Biochemist: The target is bacterial CutA: METDYTVVFVTASSRLEAEKIAQVLVEEKLAACVSLMPIHSIYTWESKLCRADEWQLIIKTDLRKFEPLTIRVKQLHSYEVPEVIALPIVNGLVSYLDWIAAQTQTL

The starting nanobody, numbered sequentially, is: EVQLVESGGGLVQAGESLRLSCAASGSLSSIYTMGWYRQPPGKQREGVAAITAGGYTEYAESVKGRFAISKANAKNTVYLQMNSLRPEDTAVYYCKVRDTYDEYWGQGTQVTVSS

Modelled complex:
Amino acid sequence: METDYTVVFVTASSRLEAEKIAQVLVEEKLAACVSLMPIHSIYTWESKLCRADEWQLIIKTDLRKFEPLTIRVKQLHSYEVPEVIALPIVNGLVSYLDWIAAQTQTL
Amino acid sequence: EVQLVESGGGLVQAGESLRLSCAASGSLSSIYTMGWYRQPPGKQREGVAAITAGGYTEYAESVKGRFAISKANAKNTVYLQMNSLRPEDTAVYYCKVRDTYDEYWGQGTQVTVSS
């Protein structure tokens, strides 16, 4: 297989924002599936220790869609610097990986 | 009801250009993708070009560098600029639009490229 698949993590400030981003990514074929879960984040911002209840998007897609996915997330996201990182899928059930490929074909 | 109105097809000589247009109207929700497909004589329909609401484009390998897809959001219209046309580009070209609920197809416009 020549196609690389990936899990992309994006953090959103609210469930509504997470659901909107997830819906757009799936509908525009930038992602095959987006799972959402509530999280509690601890981080430093502007030299302050911050705590927030946020929502984690767990995005399954083709790595070739990462760049357009990132652009779209930035358009939809309320954060100035959203967390958008890609983790490689090193192995998976072949039929599931084939499903990802099918769900992310723009053509 | 949703209507897709295609225009711009015709007969041209190899090496010439055509521009196809497809205007979508009716009870459309948010449009997520628009695209062009074609059916050459005696062959199955194949993808040509697509554009997403966010502006991401994809092309079939056989048309890269010669065809350009674009859109006019205010008019719900998608365009296909076809340059350096070849006889193998001869086909019925179909517009496709996908919105929140469904996908819609135009009736097709004939493009014929003579040698």

Structural biologist: Every structure and outcome here is computed, with no experimental measurement behind it.

Biochemist: Binder Arg98 sits near the like-charged target Lys29, and Thr100, also in CDR3, has no steady contact. How would Arg98Tyr with Thr100Ser change engagement?

Structural biologist: Predicted engagement is about unchanged, so we keep the starting design. Tyr98 packs on Lys29 and Ser100 hydrogen-bonds to target Glu27, but binder Tyr32 loses Glu27, perhaps cancelling the gains.

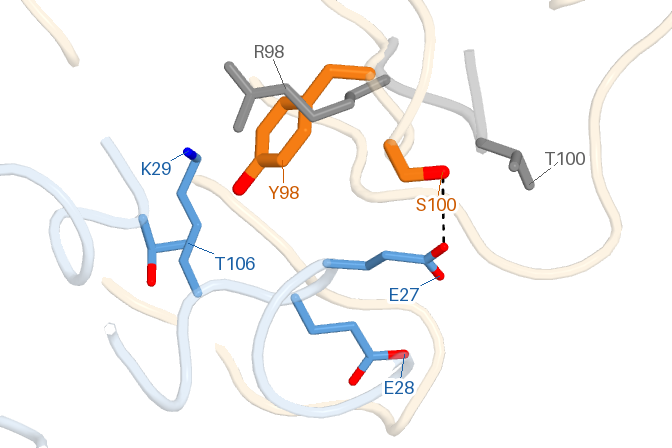
Arg98Tyr and Thr100Ser near target Glu27 and Lys29, with old side chains gray, new ones orange and target residues blue. Here and below, any dashes link polar atoms that lie close in one sampled model; the text follows the consensus of the predictions, so the two can differ.

Biochemist: In CDR2, Gly54 grazes target Glu28, Arg72 and Gln75, while CDR3's Glu103 has no steady contact. Is Gly54Leu with Glu103Ser worth keeping?

Structural biologist: No, predicted binding declines sharply. No reliable pose emerges. Leucine may crowd the target, though either substitution could be responsible.

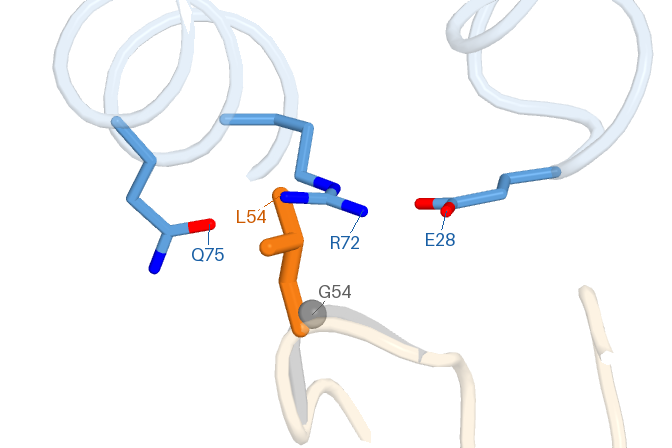
Gly54Leu, overlaid on the earlier pose, near target Glu28, Arg72 and Gln75.

Biochemist: CDR1's Tyr32 hydrogen-bonds to target Glu27 and packs on it and Glu28. CDR2's Ala53 brushes Glu28 and Arg72. Does Tyr32Trp with Ala53Asn help or hurt?

Structural biologist: The prediction is neutral, so neither is kept. Trp32 retains only the Glu27 packing and Asn53 stays peripheral, suggesting that tyrosine's hydrogen bond is dispensable.

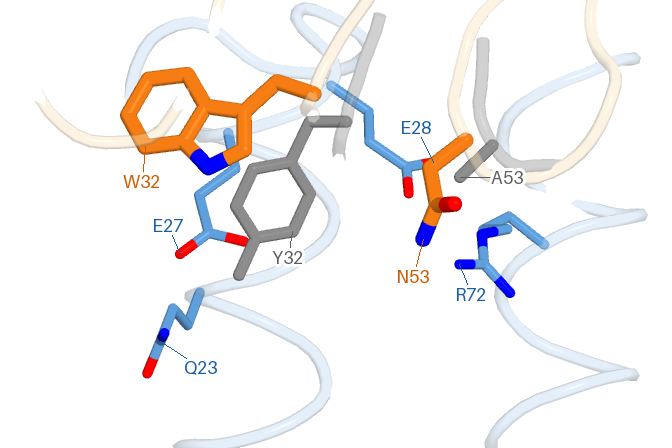
Tyr32Trp and Ala53Asn near target Glu27, Glu28 and Arg72.

Biochemist: Back to Arg98, beside target Lys29, and the unengaged Thr100. True or false: the Arg98Val, Thr100Leu variant binds about as well as the running best?

Structural biologist: False; it is predicted to bind far worse. Its placement is uncertain. Two hydrophobic side chains may suit this charged patch poorly.

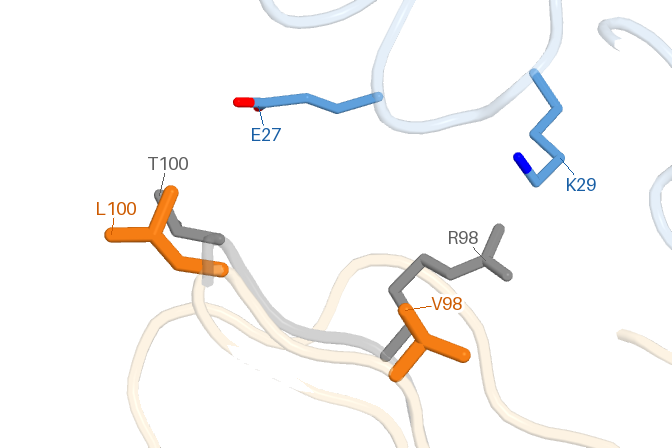
Arg98Val and Thr100Leu near target Glu27 and Lys29.

Biochemist: Tyr32 lies against target Glu27 and Glu28, and CDR2's Tyr59 just reaches target Leu107. Does binding get better or worse with Tyr32Asn and Tyr59Ala?

Structural biologist: Far better, by prediction, making this the running best. Asn32 packs on Glu27, Ala59 remains marginal, and binder Arg98 gains a hydrogen bond to Glu27's backbone. Shedding bulk may allow closer seating, but neither substitution can be credited alone.

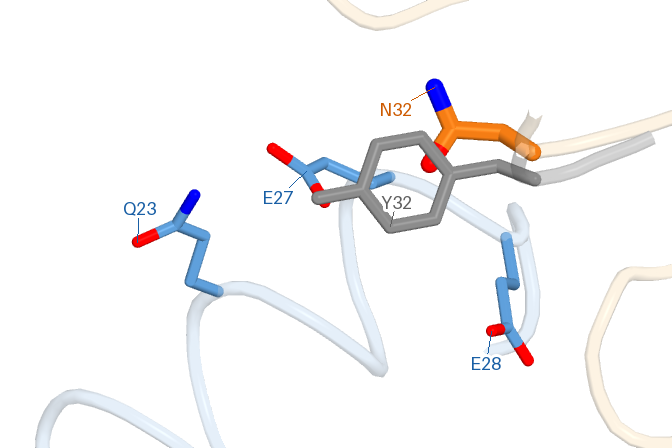
Tyr32Asn near target Gln23, Glu27 and Glu28.

Biochemist: CDR2's Glu58 forms a salt bridge with target Lys65 and packs on Thr106 and Leu107. Gly54 skims Glu28, Arg72 and Gln75. How would Gly54Pro with Glu58Val change engagement?

Structural biologist: It weakens greatly in the model. No dependable pose remains. Valine cannot form the salt bridge, and proline may strain the loop.

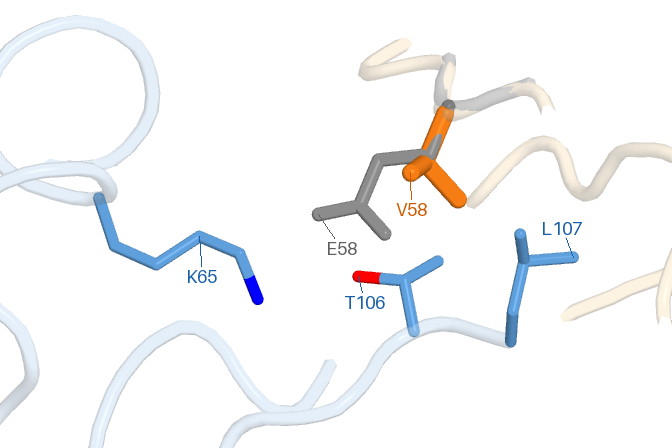
Glu58Val, overlaid on the earlier pose, near target Lys65, Thr106 and Leu107.

Biochemist: Asn32 rests on target Glu27, and Glu58 pairs with target Lys65. Would Asn32Val with Glu58Gln be worth adopting?

Structural biologist: No, computed binding falls steeply. The binder sits differently, with Val32 on target Asp4, and Gln58 hydrogen-bonding to Gln105 and touching Leu107. Losing the charge may release an anchor, though valine could contribute.

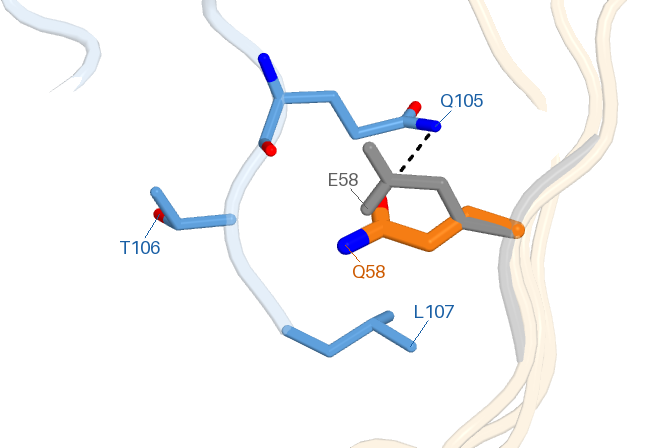
Glu58Gln near target Gln105, Thr106 and Leu107, with the old binder overlaid on the new pose.

Biochemist: Ala53 grazes target Glu28 and Arg72, and Thr100 now grazes Glu27. How do you rate Ala53His with Thr100His?

Structural biologist: It is predicted to hurt badly. The binder has no convincing placement, perhaps because one or both rings fit poorly at the rim.

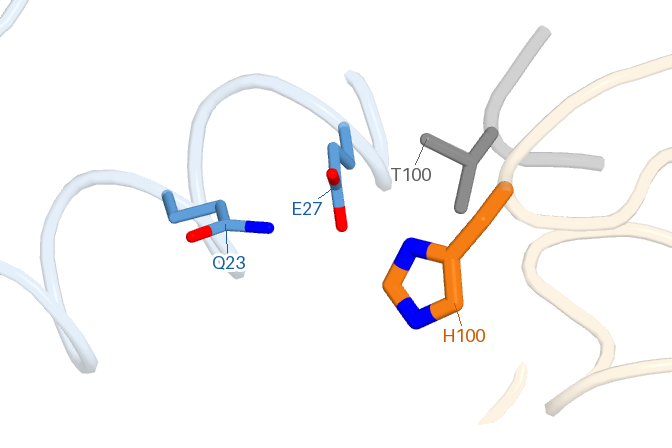
Thr100His near target Gln23 and Glu27.

Biochemist: CDR1's Thr33 hardly contacts target Thr106. Say I claim that Thr33Ile and the running best bind about equally.

Structural biologist: False; the variant is predicted to bind better and becomes the running best. Ile33 packs on target Glu28 and Lys29, probably against their nonpolar stems, which apparently outweighs losing Arg98's hydrogen bond to Glu27.

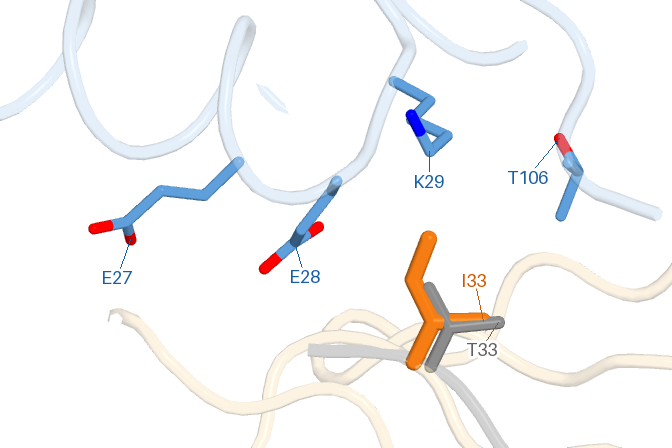
Thr33Ile near target Glu28, Lys29 and Thr106.

Biochemist: Ala53 still brushes target Glu28 and Arg72, and Thr100 brushes Glu27. Is binding better or worse with Ala53Ser and Thr100Asp?

Structural biologist: Worse, the model indicates. Ser53 hydrogen-bonds to Glu28, but Asp100 puts negative charge beside Glu27, and that repulsion may dominate.

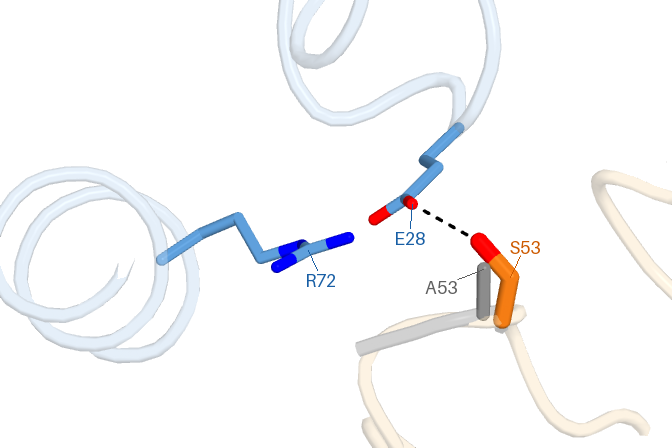
Ala53Ser near target Glu28 and Arg72.

Biochemist: CDR2's Tyr56 lies against target Lys65 and Pro68. What does Tyr56Leu do to engagement?

Structural biologist: It greatly weakens predicted engagement. Leu56 keeps only Pro68, and binder Arg98 stops packing on target Lys29, although Ile33 gains target Thr106. The broad ring seems needed to cover both lysine and proline.

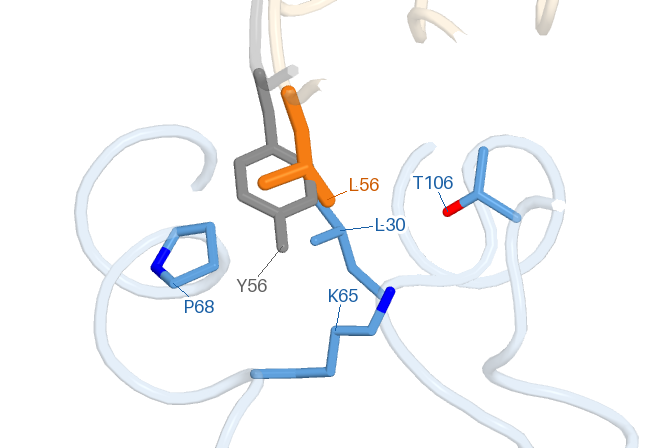
Tyr56Leu near target Lys65 and Pro68.

Biochemist: Ile33 packs on target Glu28 and Lys29. Is Ile33Phe worth keeping?

Structural biologist: No, modelled binding drops sharply. Phe33 retains only Lys29. Binder Tyr37 gains a hydrogen bond to target Thr106's backbone, but binder Ala50 loses Leu107 and Arg98 loses its Lys29 packing. The ring probably pushes the surfaces out of register.

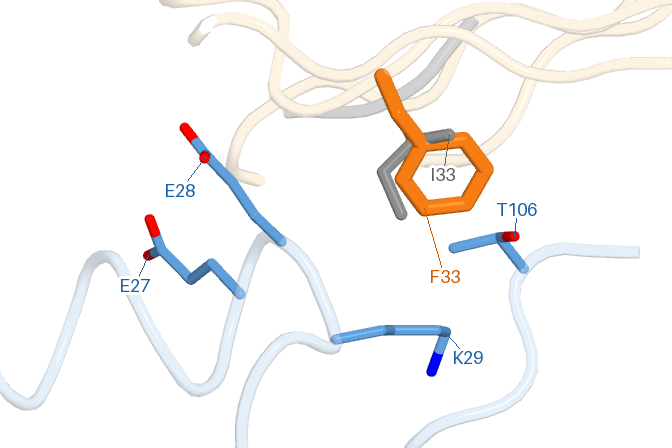
Ile33Phe near target Glu28, Lys29 and Thr106.

Biochemist: CDR2's Ala50 sits against target Thr106 and Leu107. Does Ala50Asn help, hurt or neither?

Structural biologist: It hurts greatly in the prediction. No trustworthy pose results, so this spot may lack room for a larger, polar group.

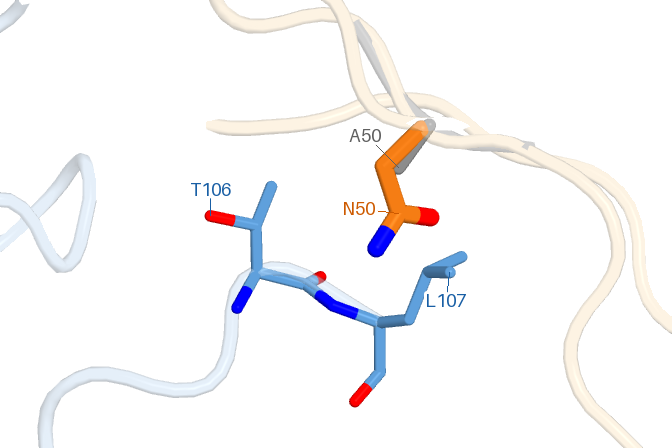
Ala50Asn, overlaid on the earlier pose, near target Thr106 and Leu107.

Biochemist: With Ala50 on target Thr106 and Leu107, and Thr100 skimming Glu27, is it true that Ala50Leu plus Thr100Asn matches the running best?

Structural biologist: No, it is predicted to bind far worse. Again the pose is unresolved. With both asparagine and leucine faring poorly at 50, size is the likelier problem, though Thr100Asn clouds the comparison.

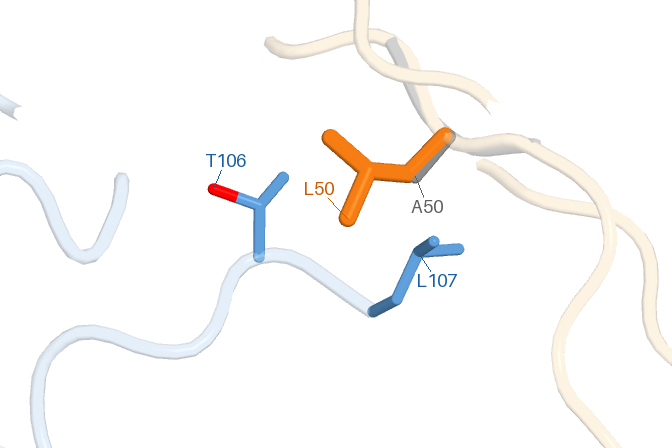
Ala50Leu, overlaid on the earlier pose, near target Thr106 and Leu107.

Biochemist: Asn32 packs on target Glu27. Does binding get better or worse with Asn32Ser?

Structural biologist: Most likely neither, by prediction, so asparagine stays. Ser32 hydrogen-bonds to Glu27's backbone and touches Glu27 and Glu28. Either small polar residue seems adequate, and the extra contacts bring no clear gain.

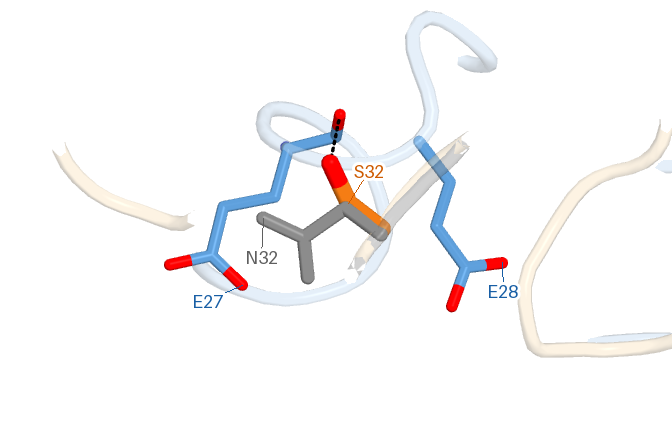
Asn32Ser near target Glu27 and Glu28.

Biochemist: Ile33 rests on target Glu28 and Lys29. How would Ile33Leu change engagement?

Structural biologist: It weakens predicted engagement. Leu33 loses both contacts and only grazes target Thr106, while binder Ala50 loses Leu107. These residues are isomers, so shape probably matters beyond hydrophobicity.

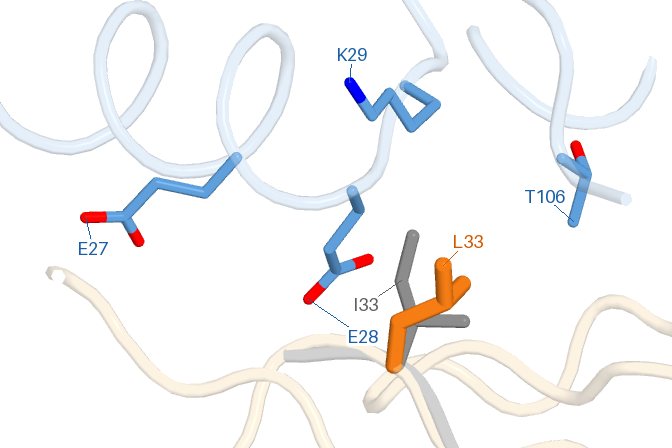
Ile33Leu near target Glu28, Lys29 and Thr106.

Biochemist: Which design is best overall?

Structural biologist: The one carrying Tyr32Asn, Thr33Ile and Tyr59Ala, with a confidently modelled interface and predicted binding far better than the start: EVQLVESGGGLVQAGESLRLSCAASGSLSSINIMGWYRQPPGKQREGVAAITAGGYTEAAESVKGRFAISKANAKNTVYLQMNSLRPEDTAVYYCKVRDTYDEYWGQGTQVTVSS

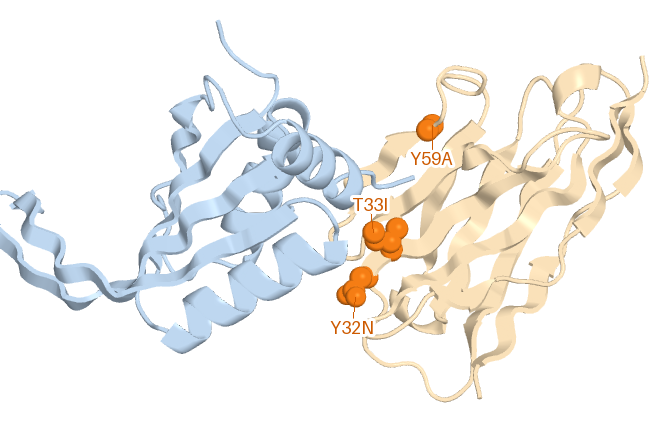
The final complex, with target pale blue, binder pale orange and side chains that differ from the start as orange spheres.

Biochemist: What does this target want from a binder?

Structural biologist: Around target Glu27, Glu28 and Lys29, the predictions favor a small polar residue at binder position 32 and isoleucine at 33, supported by Thr52 and Arg98. They favor an aromatic ring at 56 across target Lys65 and Pro68, and probably an acid at 58 to pair with Lys65. Target Thr106 and Leu107 appear to suit a small Ala50, with framework Tyr37 also against Leu107.

They disfavor enlarging 50, leucine or phenylalanine at 33, and leucine at 56. Replacing Gly54 or putting an acid at 100, beside target Glu27, also looks risky, though that evidence comes only from paired substitutions.